Interviewer: How does a small protein grip a surface where greasy side chains lie among charged ones? That is the problem this site on a PilT domain protein from Pseudomonadota poses for a 64-residue minibinder.

The target: MGSGVGPLNFILDTNAVIYLQKGLLDETLPHGRIAISMISEIELRGFPGLVTDQETRLLRFLDSIQIIGLSHDIKEEAIRLRRDHRLKLPDAIIAATAITYGAVLLSNDEHLHGVTGLNCRKLALKQ

The starting binder: MSDSDEKFEKLVSKKLAPLKSLFKKLIKENGFVDGDDDEEYDELLEEFIEDFYEMAKKWYKEFS

The predicted pose of the binder on its target:
């Protein structure tokens, strides 16, 4: 992806964050700059509160990771993706973010792997 | 419904109203729906809550 967009390498979808925080990935995340969409932050912060060190770790993770808001370009791309690929709105926003930034979306959601213009890579999960 | 399911429902119910409010604000402020189409708002909200619920249950079961 070209000029005008910062050097962002990867986007995690919301489920990928769950897998990471629960120790369910059978690989380490790739090296580079990793971010999430604000829609994923909203979802993650909405999860039922548990009084555990894992909840604290999730909140610390959210404070440490780059969170990308809805720019005009992301909004327009999300609308297009929803129309053209019949994506649910959160998925459309996440995919649009990755496309706009030229980043690889780390996601196991099969609906996202057929999206034109999206570089989507599955994450290996432990059995 | 099992006891674990009842506990999850009680915990998540406290989060749903604020979450719905945040999502509706996001939709309205960013023009994802025409401002006078209540049916489209309801459809988007339903989609969001269904997916959120599945993810929240996955999160919760890994702690139970």
């Amino acid at each position: 992806m070209g000029s005008g967009v910062g050097p962002l390498n990867f986007i995690l979808d919301t489920n990928a964050v769950i897998y990471l925080q629960k120790g369910l990935l059978d690989e380490t995340l790739p090296h580079g700059r990793i971010a999430i969409s604000m829609i994923s932050e909203i979802e993650l912060r909405g999860f039922p509160g548990l009084v555990t060190d894992q909840e604290t770790r999730l909140l610390r993770f959210l404070d440490s990771i780059q969170i990308i808001g809805l720019s005009h370009d992301i909004k327009e791309e999300a609308i297009r993706l929803r129309r053209d690929h019949r994506l649910k709105l959160p998925d459309a926003i996440i995919a649009a973010t990755a496309i706009t930034y030229g980043a690889v979306l780390l996601s196991n959601d099969e609906h996202l792997h057929g999206v034109t213009g999206l570089n989507c890579r599955k994450l290996a999960l432990k059995q | 419904m099992s006891d674990s399911d009842e506990k999850f429902e009680k915990l998540v119910s406290k989060k749903l109203a604020p979450l719905k409010s945040l999502f509706k604000k996001l939709i309205k402020e960013n023009g994802f729906v025409d401002g006078d189409d209540d049916e489209e708002y309801d459809e988007l909200l339903e989609e969001f809550i269904e997916d959120f619920y599945e993810m929240a249950k996955k999160w919760y079961k890994e702690f139970s």

Designer: It begins with two helices and nearby loops lying across the site, combining nonpolar packing with salt bridges. Nothing here is assayed; every structure and change in binding is a model's prediction.

Interviewer: The first step makes binder substitutions W59Y and E62K. W59 touches target I18, Q21, K22, F47 and L58, and E62 meets target K22. What's that likely to do to binding?

Designer: Likely diminish it greatly. No reliable bound structure emerges. Lysine might repel target K22, but its effect can't be separated from the smaller ring's.

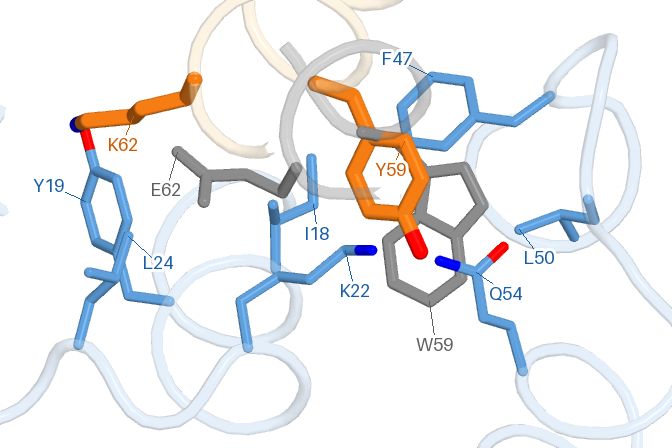
W59Y and E62K near target I18, K22 and F47, with old side chains gray, new ones orange and target residues blue. In every panel, a dashed line is a polar contact in that particular model; the text counts only contacts that most of the models share.

Interviewer: L19 rests on target I42, and G31 grazes target I79. Would L19M with G31M hurt the grip?

Designer: No, predicted binding holds about steady. M19 keeps target I42 and adds G46, while M31 only brushes target K75. Gains and losses elsewhere may cancel. The start remains the current lead.

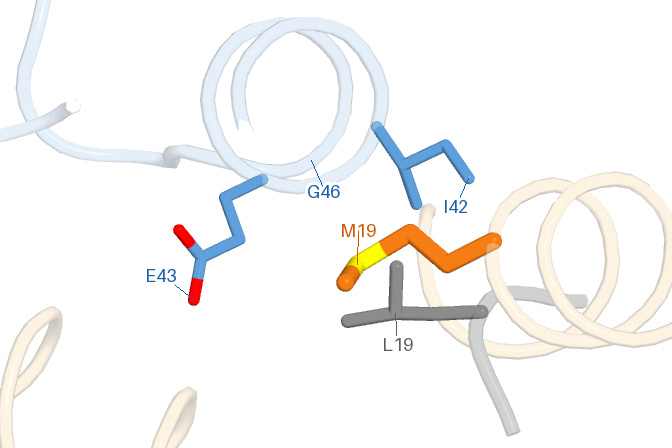
L19M beside target I42, E43 and G46.

Interviewer: L26 and N30 touch target L70, E47 pairs with target R82, and A56 meets target F47. After L26N, N30L, E47Q and A56D, how well does it bind?

Designer: Probably far less well, and the model can't place it confidently. Removing a salt bridge and putting polar groups against greasy ones could both contribute.

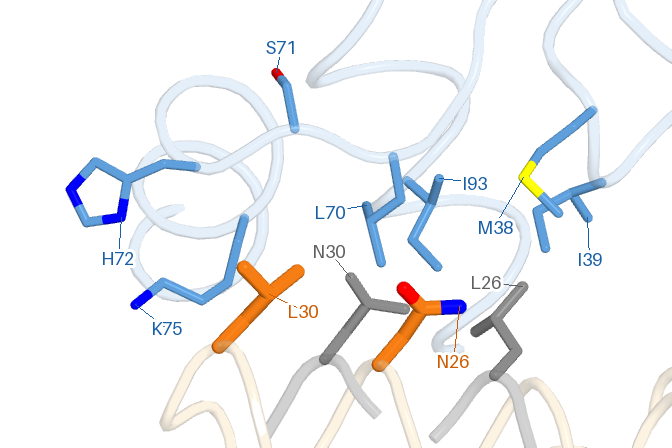
N30L and L26N near target I39, L70 and K75.

Interviewer: N30 touches target L70 and K75, D51 pairs with target K88, F52 covers target E43, G46 and F47, and K58 hydrogen-bonds to target N15 and Y19. In what direction, if any, would N30H, D51S, F52W and K58L move binding?

Designer: Upward, in the prediction, so all four enter the current lead. H30 and W52 hydrogen-bond to the target backbone at L70 and E43, respectively. W52 also reaches target P48, and L58 lies against target I18 and Y19. Together these may outweigh the salt bridge S51 gives up.

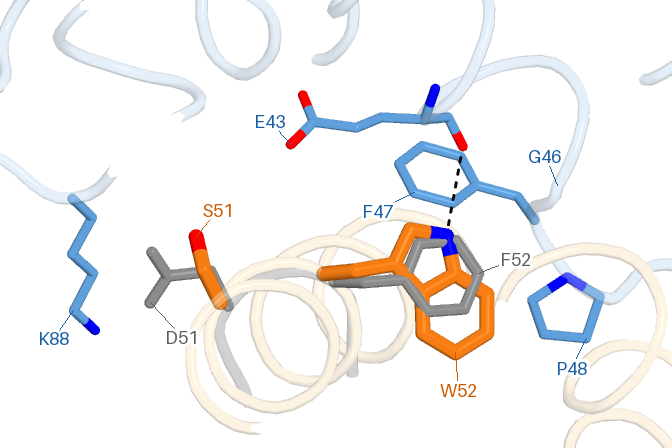
F52W and D51S with target E43, F47, P48 and K88.

Interviewer: F8 and A56 now touch target P48, L26 meets target I39 and L70, and E62 meets target L24. Should I expect F8L, L26W, A56I and E62A to leave binding intact?

Designer: Expect a large change for the worse. W26 adds target I93, but L8 loses contact, and the backbone bonds from H30 and W52 disappear. The added bulk may shift the helices.

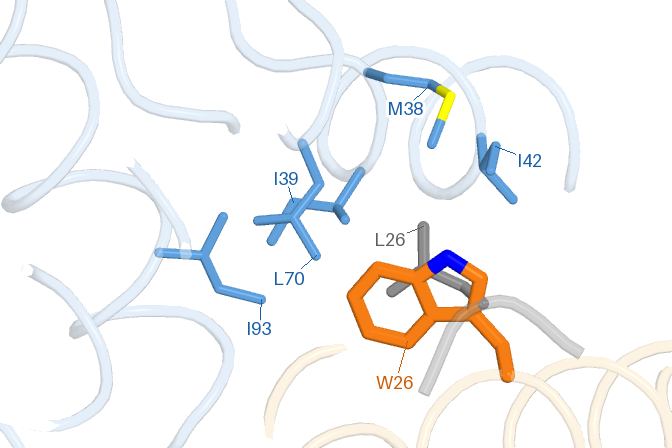
L26W among target I39, L70 and I93.

Interviewer: W59 sits against target I18, Q21, K22 and F47, while S64 has no lasting partner. What are W59F and S64N likely to do?

Designer: Likely nothing much, so neither is kept. F59 loses target Q21 but adds target L50 and L58, which may compensate. The backbone hydrogen bond with target K22 survives.

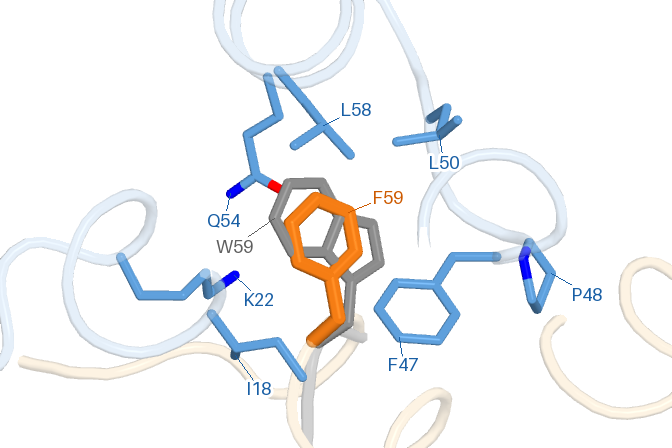
W59F among target I18, K22, F47 and L50.

Interviewer: H30 bonds to the backbone of target L70, and A56 touches target F47 and P48. Would H30L with A56Q hurt the grip?

Designer: Yes, predicted binding weakens. L30 still touches target L70, but its side chain can't hydrogen-bond, and Q56 loses target P48. Either loss could matter.

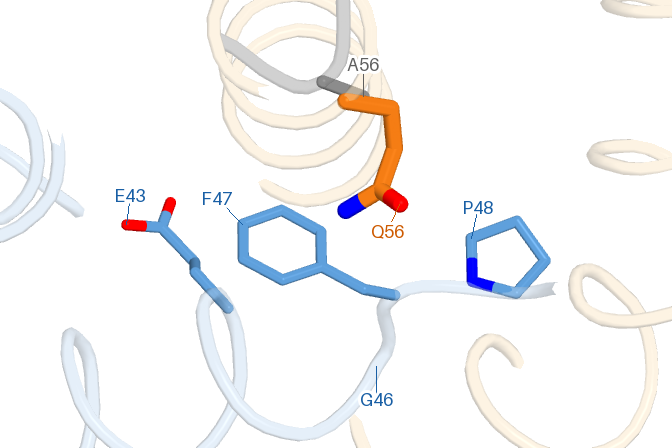
A56Q near target F47 and P48.

Interviewer: Neither F23 nor S64 holds a steady contact in the current lead. After F23Y and S64N, how well does it bind?

Designer: Probably better than before, and both carry forward. Y23 settles against target I39 and P90, although H30 loses its backbone bond. N64 stays unengaged, so the new packing is a plausible explanation, though neither substitution is tested alone.

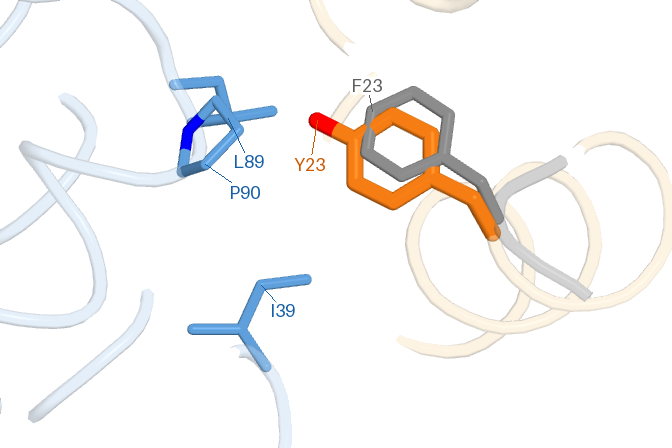
F23Y beside target I39, L89 and P90.

Interviewer: L22 touches target I42, H30 meets target L70, and K61 grazes target K22. E47 pairs with target R82 and bonds to the backbone of target L89. Which way, if any, would L22H, H30S, E47A and K61E move binding?

Designer: Sharply downward, by prediction. A47 only skims target K88 and P90. Losing a carboxylate that serves two partners looks costly, but three other substitutions come with it.

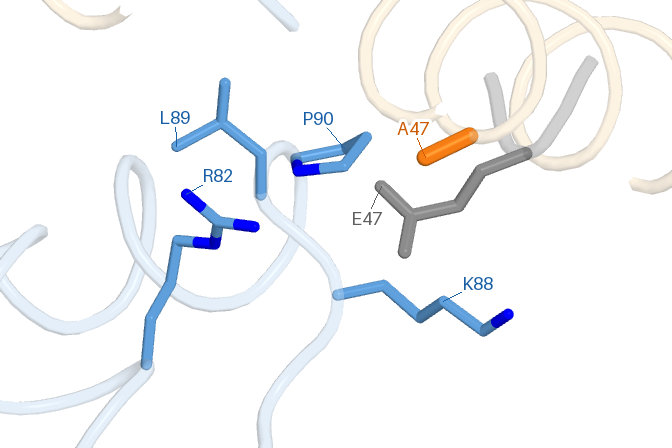
E47A near target R82, K88 and L89.

Interviewer: K15 touches target P48, Y23 meets target I39 and P90, and W52 and W59 share target F47. Should I expect K15F, Y23F, W52F and W59F to change binding?

Designer: Yes, expect it to be much worse. F23 shifts to target I42, F52 loses the backbone bond to target E43, and F59 covers less surface. Phenylalanine has neither tyrosine's hydroxyl nor tryptophan's ring NH, so being aromatic may not be enough.

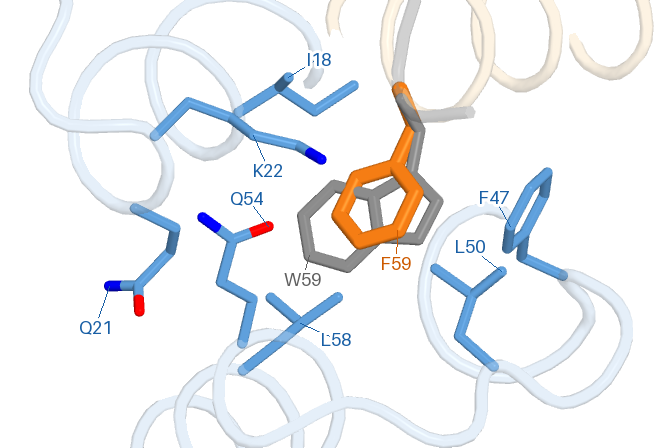
W59F near target I18, Q21, K22 and F47.

Interviewer: F48 lies on target E43, and F63 on target K22 and L24. What are F48L and F63L likely to do to binding?

Designer: Likely diminish it. L48 moves to target L89 and P90, L63 moves to target Q54, and Y23 leaves target I39 and P90. The smaller side chains may let the interface resettle less favorably.

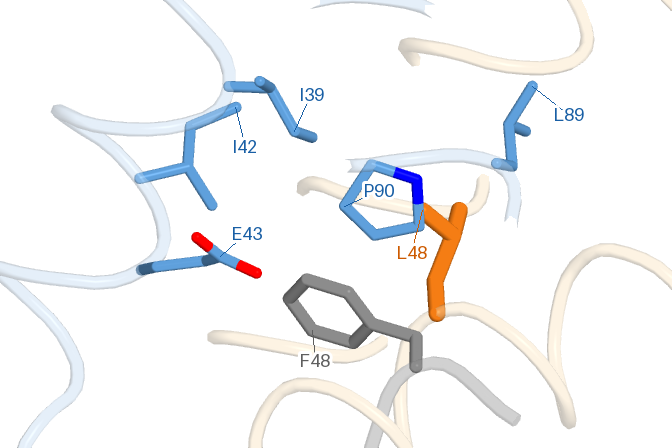
F48L among target E43, L89 and P90.

Interviewer: F8 and K15 touch target P48, L22 meets target I42, and L44 meets target L89. Would F8M, K15I, L22F and L44F hurt the grip?

Designer: Yes, modelled binding weakens greatly. F44 adds target I79 and R82, but M8 leaves target P48 and Y23 is displaced again. Extra packing in one place may disturb the fit nearby.

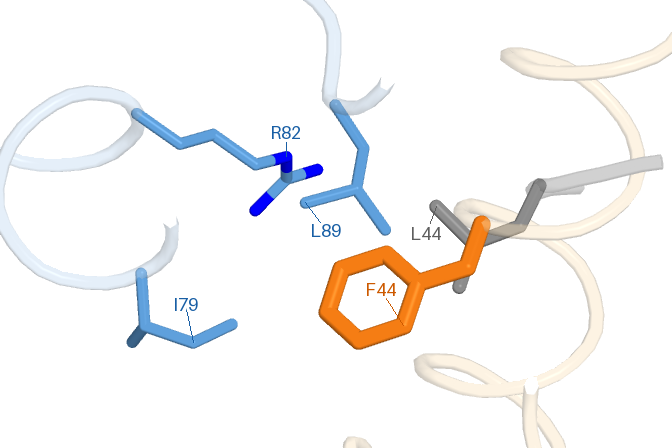
L44F beside target I79, R82 and L89.

Interviewer: This step pairs F48L with W59F. F48 touches target E43, and W59's target partners include Q21, F47 and Q54. How well does it bind afterward?

Designer: Probably less well. L48 again moves to target L89 and P90, Y23 shifts, and F59 loses target Q21 and Q54. Since W59F looks tolerable alongside S64N, suspicion falls on F48L.

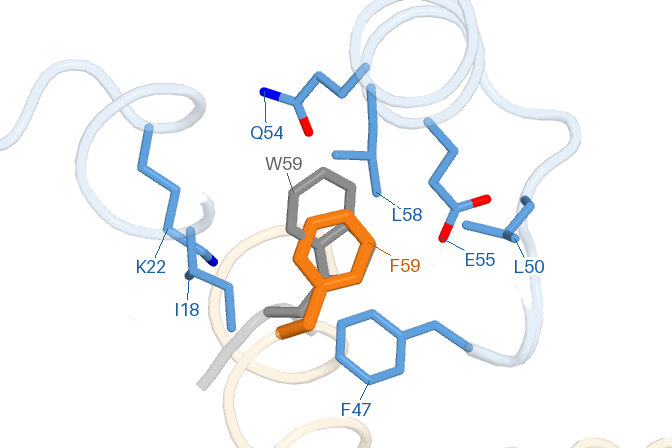
W59F with target I18, K22, F47 and Q54.

Interviewer: L16 has no stable partner, and F63 touches target K22 and L24. In what direction, if any, would L16I and F63L move binding?

Designer: No direction; the prediction stays about level, and the current lead stands. I16 remains unengaged and L63 merely brushes target K22, suggesting that this ring is dispensable.

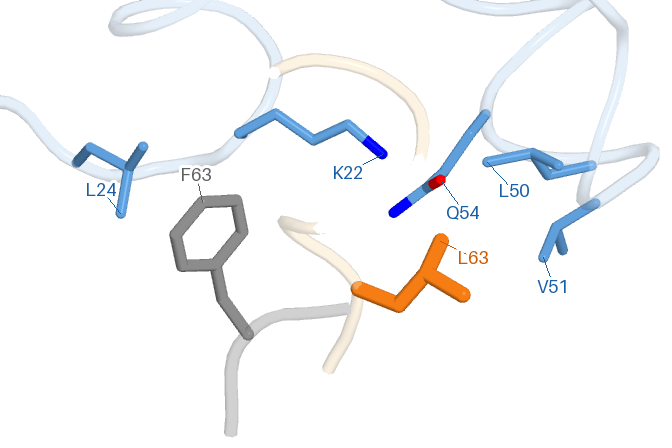
F63L near target K22, L24 and Q54.

Interviewer: V12 touches target P48, while W52 bonds to the backbone of target E43 and covers target G46 through P48. Should I expect V12L and W52L to leave binding intact?

Designer: Expect it to be far worse, with no dependable bound arrangement. Leucine lacks tryptophan's broad face and hydrogen-bond donor, a plausible cause, though V12L may contribute.

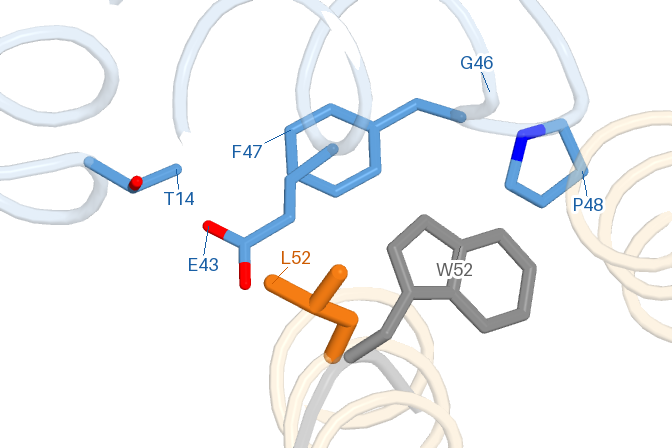
W52L laid onto the earlier design's pose, near target E43, G46, F47 and P48.

Interviewer: K14, K28 and E46 make no persistent contact, while W59 spans target I18, Q21, K22, F47, L50 and Q54. What are K14E, K28V, E46Q and W59Y likely to do to binding?

Designer: Likely diminish it. Y59 loses target Q21 and Q54, and the other three still have no steady partner. Phenylalanine seems to manage without those two, so the contacts don't fully explain this.

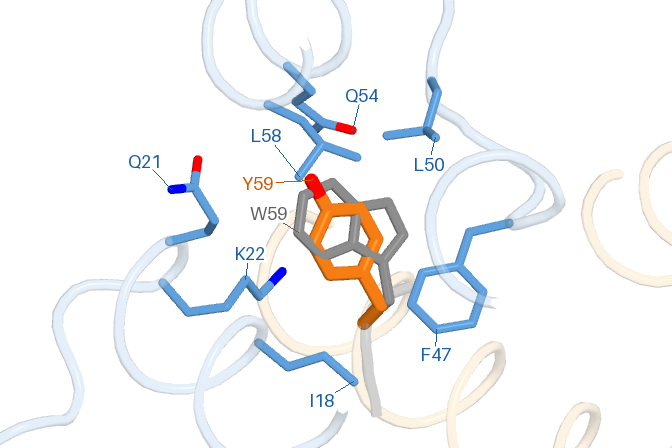
W59Y among target I18, Q21, K22 and F47.

Interviewer: Which design comes out best overall?

Designer: The one carrying F23Y, N30H, D51S, F52W, K58L and S64N, predicted to bind far better than the start, with a confidently modelled interface.

Its sequence: MSDSDEKFEKLVSKKLAPLKSLYKKLIKEHGFVDGDDDEEYDELLEEFIESWYEMAKLWYKEFN

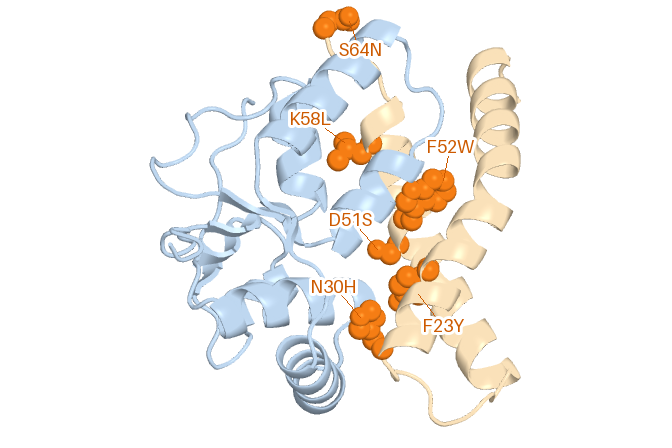
The final complex, with the target pale blue, the binder pale orange and side chains that differ from the start as orange spheres.

Interviewer: So what does this target want from a binder?

Designer: The predictions favor tryptophan at binder position 52, covering target G46 through P48 and bonding to the backbone of target E43. They favor tyrosine at 23 against target I39 and P90, phenylalanine at 48, and glutamate at 47 facing target R82. Around these, binder F8, L26, F32, M55 and L58 supply nonpolar packing, H30 meets target L70, and position 56 stays small. Position 59 suits tryptophan, with phenylalanine tolerated in one setting.

Because the substitutions come in groups, single-position lessons are inferences. Still, the predictions argue against shrinking 48 or 52, removing the charge at 47, enlarging 56, or adding greasy bulk simply to touch more of the target.